Engineer: The site mixes exposed greasy side chains with acids, arginines and open loop backbone, so a binder has to cover the nonpolar patches without stranding the polar groups. The target is a CBS domain-containing protein from Ruania, and the binder is a 67-residue helical miniprotein.

Target: MTTDDAQPLADQTCENPSIGHDEARDRTVGEVMVKRPKTLPLNASVAEAREFFTNPKVLTAVLVEGEEFAGLLDRDTLPDWEPGADSVAVYARTAVPTITPDRPVSDAVELMKGEDLLRLVVLDQDGRTLRGLLCIDHDRTGFCQGS

Starting binder: SMLEEFVDEFERLSKEDPKIGIRYLRDFINNYPPEAKFLFKSSPDPKIRRRFRRVLRRVLRKYRAQQ

Backbone model:
């Protein structure tokens, strides 16, 4: 077993896109997405979420229950005065746009532009299982896949 | 203001039932993310922010005790 079998956790800041917009246009969401986004459990404590947000460039955490998508936690809707032992679940956004991995990237780009998103949650056909996170850079020039 | 109206209604609903108040808060976070950010972190009116903090802490205490 090599260290390459353990893919690094995704760079959800997406400062250095690994695939350009034009190259990605002809691919599926599954081919372009971050397959192993960093996550928190839905029952994470505020202290755990604050540690997740230690990197100031990380703006949003993906919340899961097992393999199922459970919401998005934005750093700026996590109160700085909330006790660290309490759960973050109440602050999660659950009504967010999603897409499936088999859709063309062009569909994802249109949705992300229309909703003014830099991150798009990728769920399985069941509409529940987290498959990845589509991450576009601030200038919308390309996508990040894992590094 | 919209933020004052939100905090008024959040407090009113939470006095009726903390679960109803928390649902209203979650709907606010879901439907108005920039405004929620503004209320949680950077409200230009510190009175609204302090009031919201006080109300939310009380409501969460009651809500979590029911869970």
């Amino acid at each position: 077993m090599t260290t390459d079998d353990a893919q690094p956790l995704a760079d959800q800041t997406c400062e250095n896109p690994s695939i350009g917009h034009d190259e990605a246009r002809d691919r599926t969401v599954g081919e372009v997405m971050v397959k192993r986004p960093k996550t928190l459990p839905l029952n994470a404590s505020v202290a755990e979420a604050r540690e997740f947000f230690t990197n100031p460039k990380v703006l949003t955490a993906v919340l899961v229950e097992g393999e199922e998508f459970a919401g998005l936690l934005d750093r700026d809707t996590l109160p700085d005065w909330e006790p660290g032992a309490d759960s973050v679940a109440v602050y999660a956004r659950t009504a967010v746009p999603t897409i499936t991995p088999d859709r063309p990237v062009s569909d994802a780009v249109e949705l992300m532009k229309g909703e003014d998103l830099l991150r798009l949650v990728v769920l399985d056909q069941d509409g529940r299982t987290l498959r990845g996170l589509l991450c576009i850079d601030h200038d919308r020039t390309g996508f990040c896949q894992g590094s | 203001s919209m933020l004052e109206e939100f905090v008024d209604e959040f407090e009113r609903l939470s006095k009726e039932d903390p679960k109803i108040g928390i649902r209203y808060l979650r709907d606010f976070i879901n439907n108005y993310p920039p405004e929620a950010k503004f209320l949680f972190k950077s409200s230009p009116d510190p009175k609204i922010r302090r009031r919201f903090r006080r109300v939310l802490r009380r409501v969460l205490r009651k809500y979590r005790a029911q869970q």

Analyst: Every structure and binding outcome here is computed, and none has been checked by experiment. In the starting model, the binder's second, third and fourth helices meet a mostly looped stretch of the target, from Asp76 to Ala95.

Engineer: What does N30L+K41F do to the starting design?

Analyst: It is predicted to bind far more weakly, with no reliable pose. Binder Asn30 originally hydrogen-bonds to the backbone of target Thr94 and Ala95, and binder Lys41 to that of target Leu78. Neither new side chain can donate such bonds, a likely cost, though the two swaps cannot be separated.

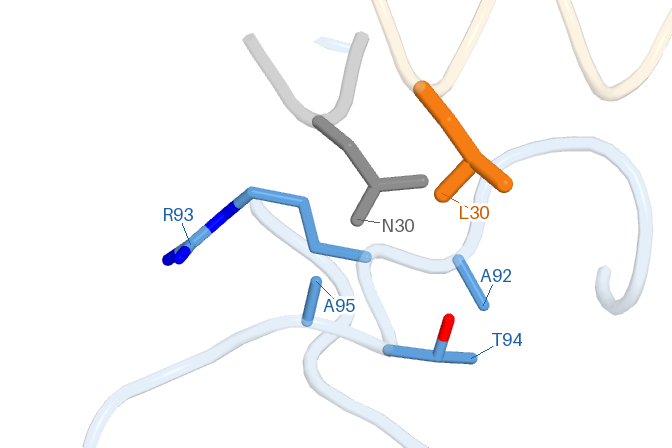
N30L beside target Arg93, Thr94 and Ala95, with the old side chain gray, the new one orange and target residues blue. In every panel, a dashed line is a polar contact in that particular model; the text goes by what most predictions agree on, which may be fewer bonds.

Engineer: And F40A+R53W?

Analyst: That pair is predicted to weaken binding severely, and the pose becomes uncertain. Binder Phe40 covers target Thr77, Pro79 and Tyr91, while binder Arg53 lies against target Trp81. Alanine could leave a hollow and tryptophan could crowd its neighbor, so either may be responsible.

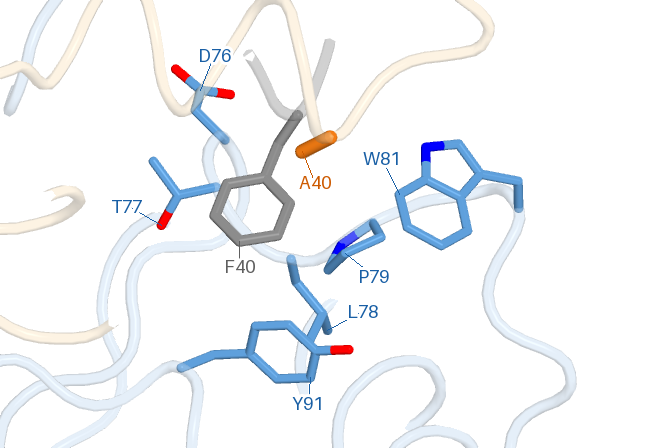
F40A with target Thr77, Pro79 and Tyr91.

Engineer: How does L56A fare?

Analyst: It is predicted to bind more tightly and becomes the current lead. Position 56, on the binder's fourth helix, touches target Trp81 as either residue, and binder Lys41 gains a hydrogen bond to the backbone of target Arg75. The smaller side chain may let the helix settle better around the tryptophan.

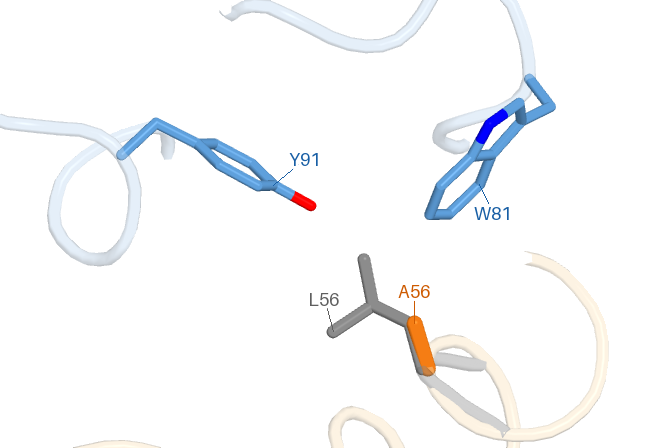
L56A with target Trp81 and Tyr91.

Engineer: With Ala56 carried forward, what about F52D?

Analyst: The swap is predicted to diminish binding sharply. Binder Phe52 rests against target Trp81, and with aspartate there is no dependable pose. Replacing a ring with a charge probably spoils a nonpolar surface, and may disturb the binder's own packing.

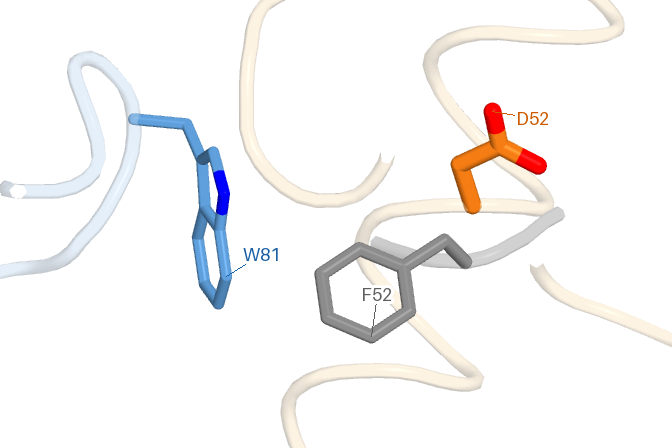
F52D with target Trp81.

Engineer: What happens with I29V?

Analyst: This design is predicted to bind more weakly. From the second helix, binder Ile29 reaches target Tyr91 and Arg93, but valine keeps only the arginine. The extra carbon appears necessary to reach the tyrosine.

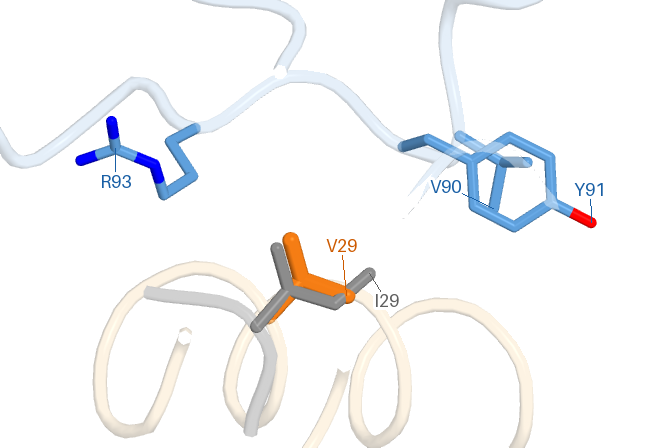
I29V with target Val90, Tyr91 and Arg93.

Engineer: What about P34K+R57K?

Analyst: Together they are predicted to strengthen binding, and both stay in the current lead. On the binder's third helix, Pro34 has no lasting target contact, whereas Lys34 forms a salt bridge with target Asp116. Binder Lys57 lies against target Trp81 as the arginine does, and binder Lys37 loses its salt bridge to target Asp76. The new charge pair is a plausible benefit, but neither swap is tested alone.

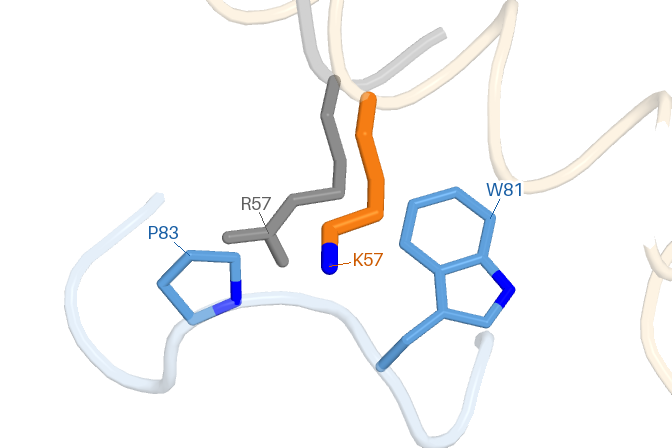
R57K with target Trp81 and Pro83.

Engineer: Does K19A+K47E change anything?

Analyst: Binding is predicted to stay about the same, so the lead stands. Neither binder position has a steady target contact before or after, which probably explains why these charge changes are tolerated.

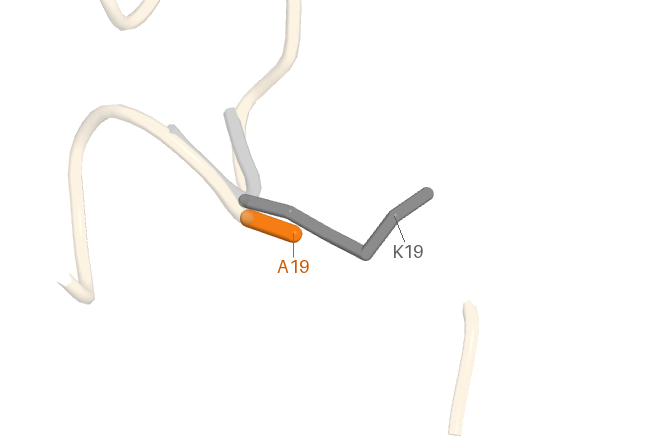
K19A, with no target residue near enough to draw.

Engineer: And F40M?

Analyst: It is predicted to bind about as tightly as the current lead and is not kept. Methionine covers the same target Thr77, Pro79 and Tyr91, although binder Lys41 stops resting on target Asp76. The patch seems to accept nonpolar bulk without requiring a ring.

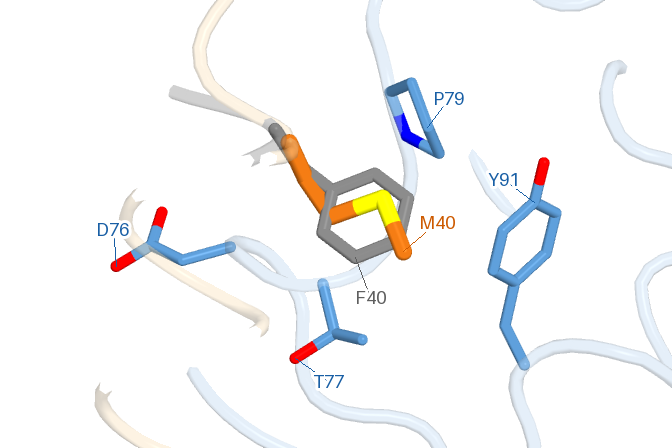
F40M with target Thr77, Pro79 and Tyr91.

Engineer: What does R53Y do?

Analyst: Tyrosine there is predicted to weaken binding greatly. It still touches target Trp81, and hydrogen bonds appear from binder Ser42 to target Asp80 and from the backbone of binder Phe40 to target Trp81. But binder Pro33 leaves target Arg93, binder Lys34 loses target Asp116, and binder Lys41 slips off target Asp76. The rigid ring may shift the binder at the expense of distant contacts.

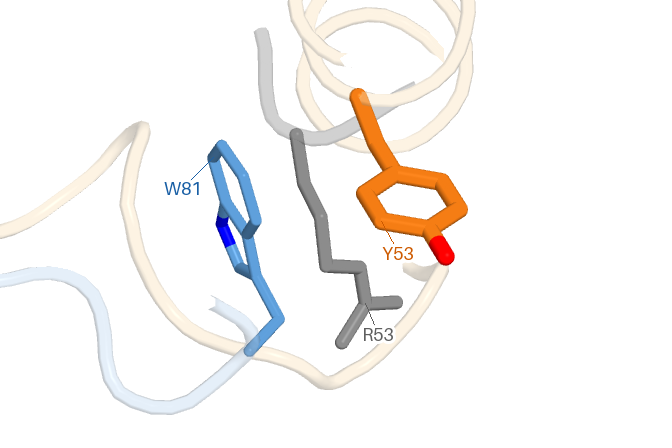
R53Y with target Trp81.

Engineer: How about K15E+F40M?

Analyst: The pair is predicted to leave binding roughly unchanged. Binder position 15, on the first helix, makes no steady contact as either residue, and Met40 again covers the phenylalanine's patch. Binder Ser42 gains a hydrogen bond to target Asp80, while the binder's Lys34 and Lys41 lose their contacts with target Asp116 and Asp76, respectively. The lead stays.

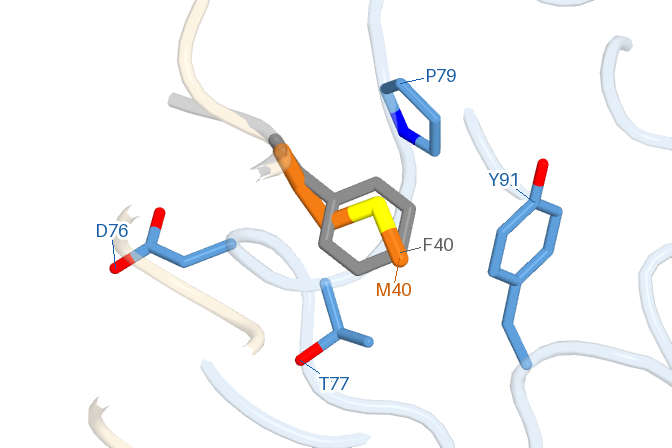
F40M, from K15E+F40M, with target Thr77, Pro79 and Tyr91.

Engineer: What comes of R26M?

Analyst: Predicted binding is much the same, and the swap is not adopted. Binder Arg26 lies along target Val90 and hydrogen-bonds to the backbone of target Ala89 and Val90. Methionine keeps only the packing, while binder Asn30 picks up contact with target Arg93. Those hydrogen bonds therefore look dispensable.

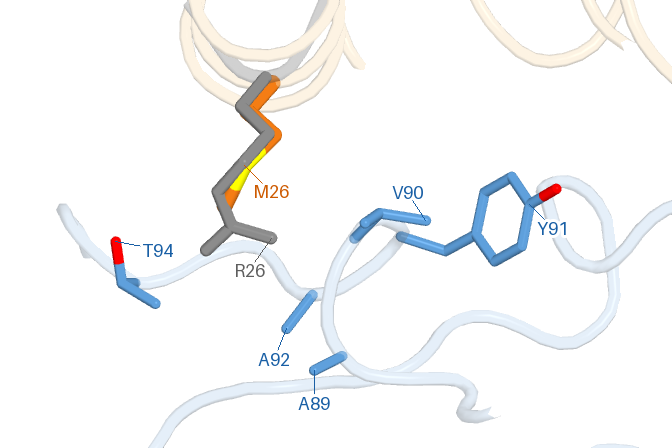
R26M with target Ala89 and Val90.

Engineer: And R61A?

Analyst: It is predicted to make little difference to binding, so arginine stays. Neither side chain at this position on the binder's fourth helix holds a target contact. Binder Phe52 gains contact with target Trp81, without evident benefit.

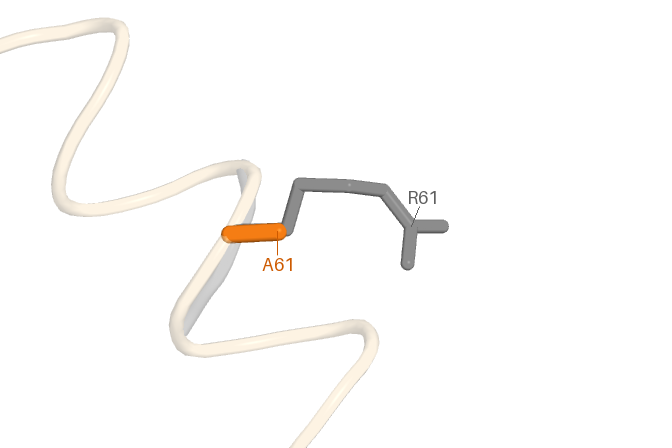
R61A, with no target residue within drawing range.

Engineer: What about K37E+F52K?

Analyst: This design is predicted to bind much more weakly, and no trustworthy pose emerges. Binder Lys37 sits against target Asp76, where glutamate could be repelled. Binder Phe52 only grazes target Trp81 in this lead, but a charge there may upset the binder's packing, as suspected for F52D. Either swap could be the cause.

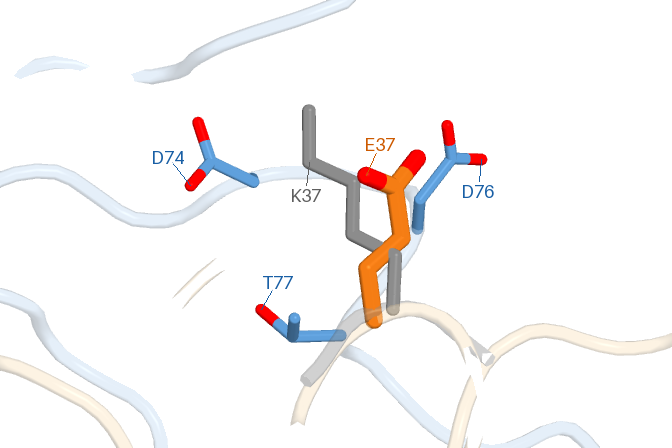
K37E, overlaid on the current lead's pose, with target Asp74, Asp76 and Thr77.

Engineer: What does A56L do in the current lead?

Analyst: Restoring leucine is predicted to diminish binding. Despite its size, it only brushes target Trp81 and Tyr91. Binder Leu60 loses target Trp81 and Val90, and binder Arg26 loses its hydrogen bond to target Ala89, though binder Asn30 gains contact with target Arg93. As with L56A, this suggests that bulk here props the helix away from the target.

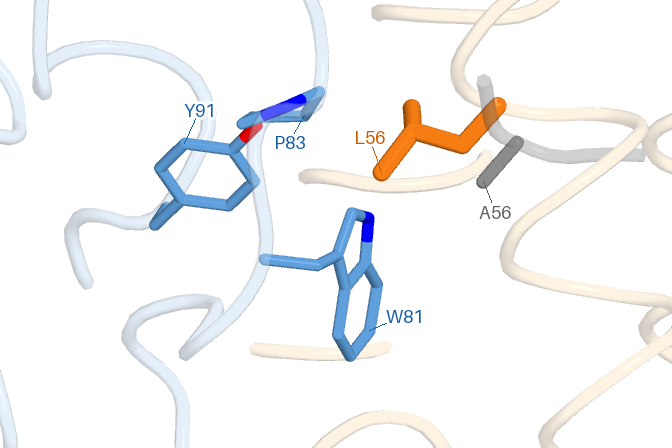
A56L with target Trp81, Pro83 and Tyr91.

Engineer: How does P33E fare?

Analyst: It is predicted to bind more weakly. Binder Pro33 rests on target Arg93, and glutamate keeps that contact while adding a salt bridge. Elsewhere, target Trp81 gains binder Phe52 but loses binder Leu60. The contacts do not clearly explain the outcome; proline may help shape the start of the third helix.

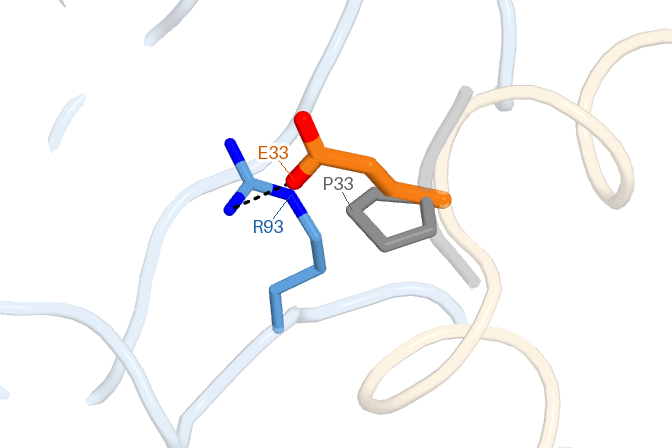
P33E with target Arg93.

Engineer: And R26D?

Analyst: Aspartate is predicted to weaken binding drastically, leaving the pose unresolved. Since methionine is tolerated, losing the positive charge is unlikely to be the whole reason. A short acid probably covers target Val90 poorly and is repelled by the backbone carbonyls that binder Arg26 bonds to.

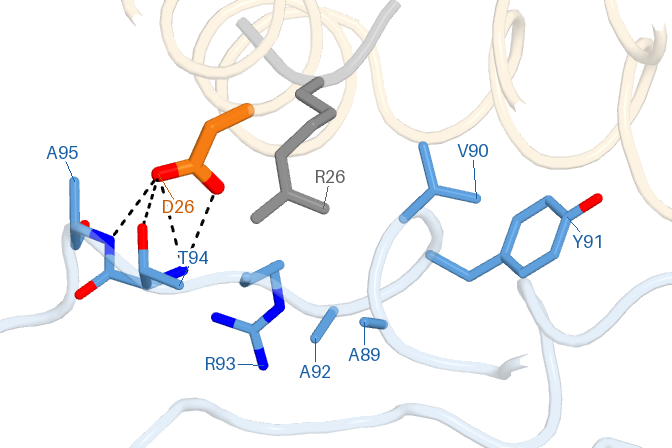
R26D with target Ala89, Val90 and Tyr91.

Engineer: What about R26K?

Analyst: Lysine is predicted to bind about as well as arginine, so the lead is unchanged. Like methionine, it gives up the backbone hydrogen bonds but still lies against target Val90. A long, partly nonpolar side chain seems to be what matters.

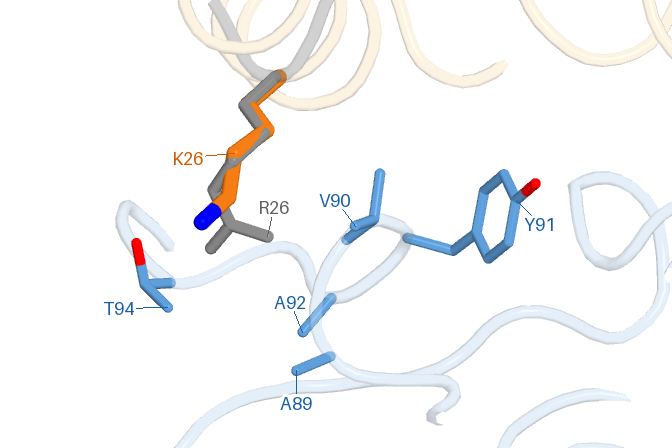
R26K with target Ala89 and Val90.

Engineer: Which design is best overall?

Analyst: The one carrying P34K+L56A+R57K. It is predicted to bind far more tightly than the start, with a confidently modelled interface.

Final binder: SMLEEFVDEFERLSKEDPKIGIRYLRDFINNYPKEAKFLFKSSPDPKIRRRFRRVAKRVLRKYRAQQ

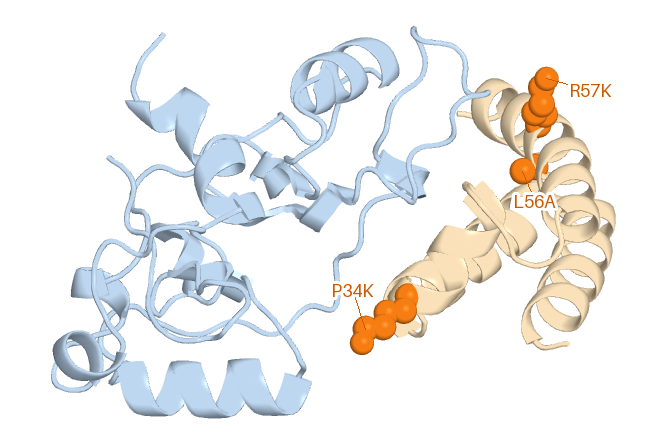
The final complex, with the target pale blue, the binder pale orange and the side chains that differ from the start as orange spheres.

Engineer: So what does this target want from a binder?

Analyst: The predictions favor a close fit around target Trp81, with a small Ala56, flexible Arg53 and Lys57, and nonpolar Phe52 and Leu60 on the binder. They favor phenylalanine or methionine at binder position 40 over target Thr77, Pro79 and Tyr91, isoleucine at 29 to reach that tyrosine, and a long side chain at 26 along target Val90.

Around that core, the best model keeps binder Pro33 on target Arg93 and uses binder Asn30 and Lys41 to hydrogen-bond to the target's backbone. The binder's Lys34, Lys37 and Arg64 meet target acids: Asp116, Asp76, and Glu82 with Asp86, respectively. Apart from Pro33, none of these is tested alone.

On the binder, the predictions disfavor aspartate at 26 or 52, valine at 29, glutamate at 33, tyrosine at 53 and leucine at 56. They also caution against judging a swap by a new salt bridge or hydrogen bond alone, since the fit elsewhere can suffer.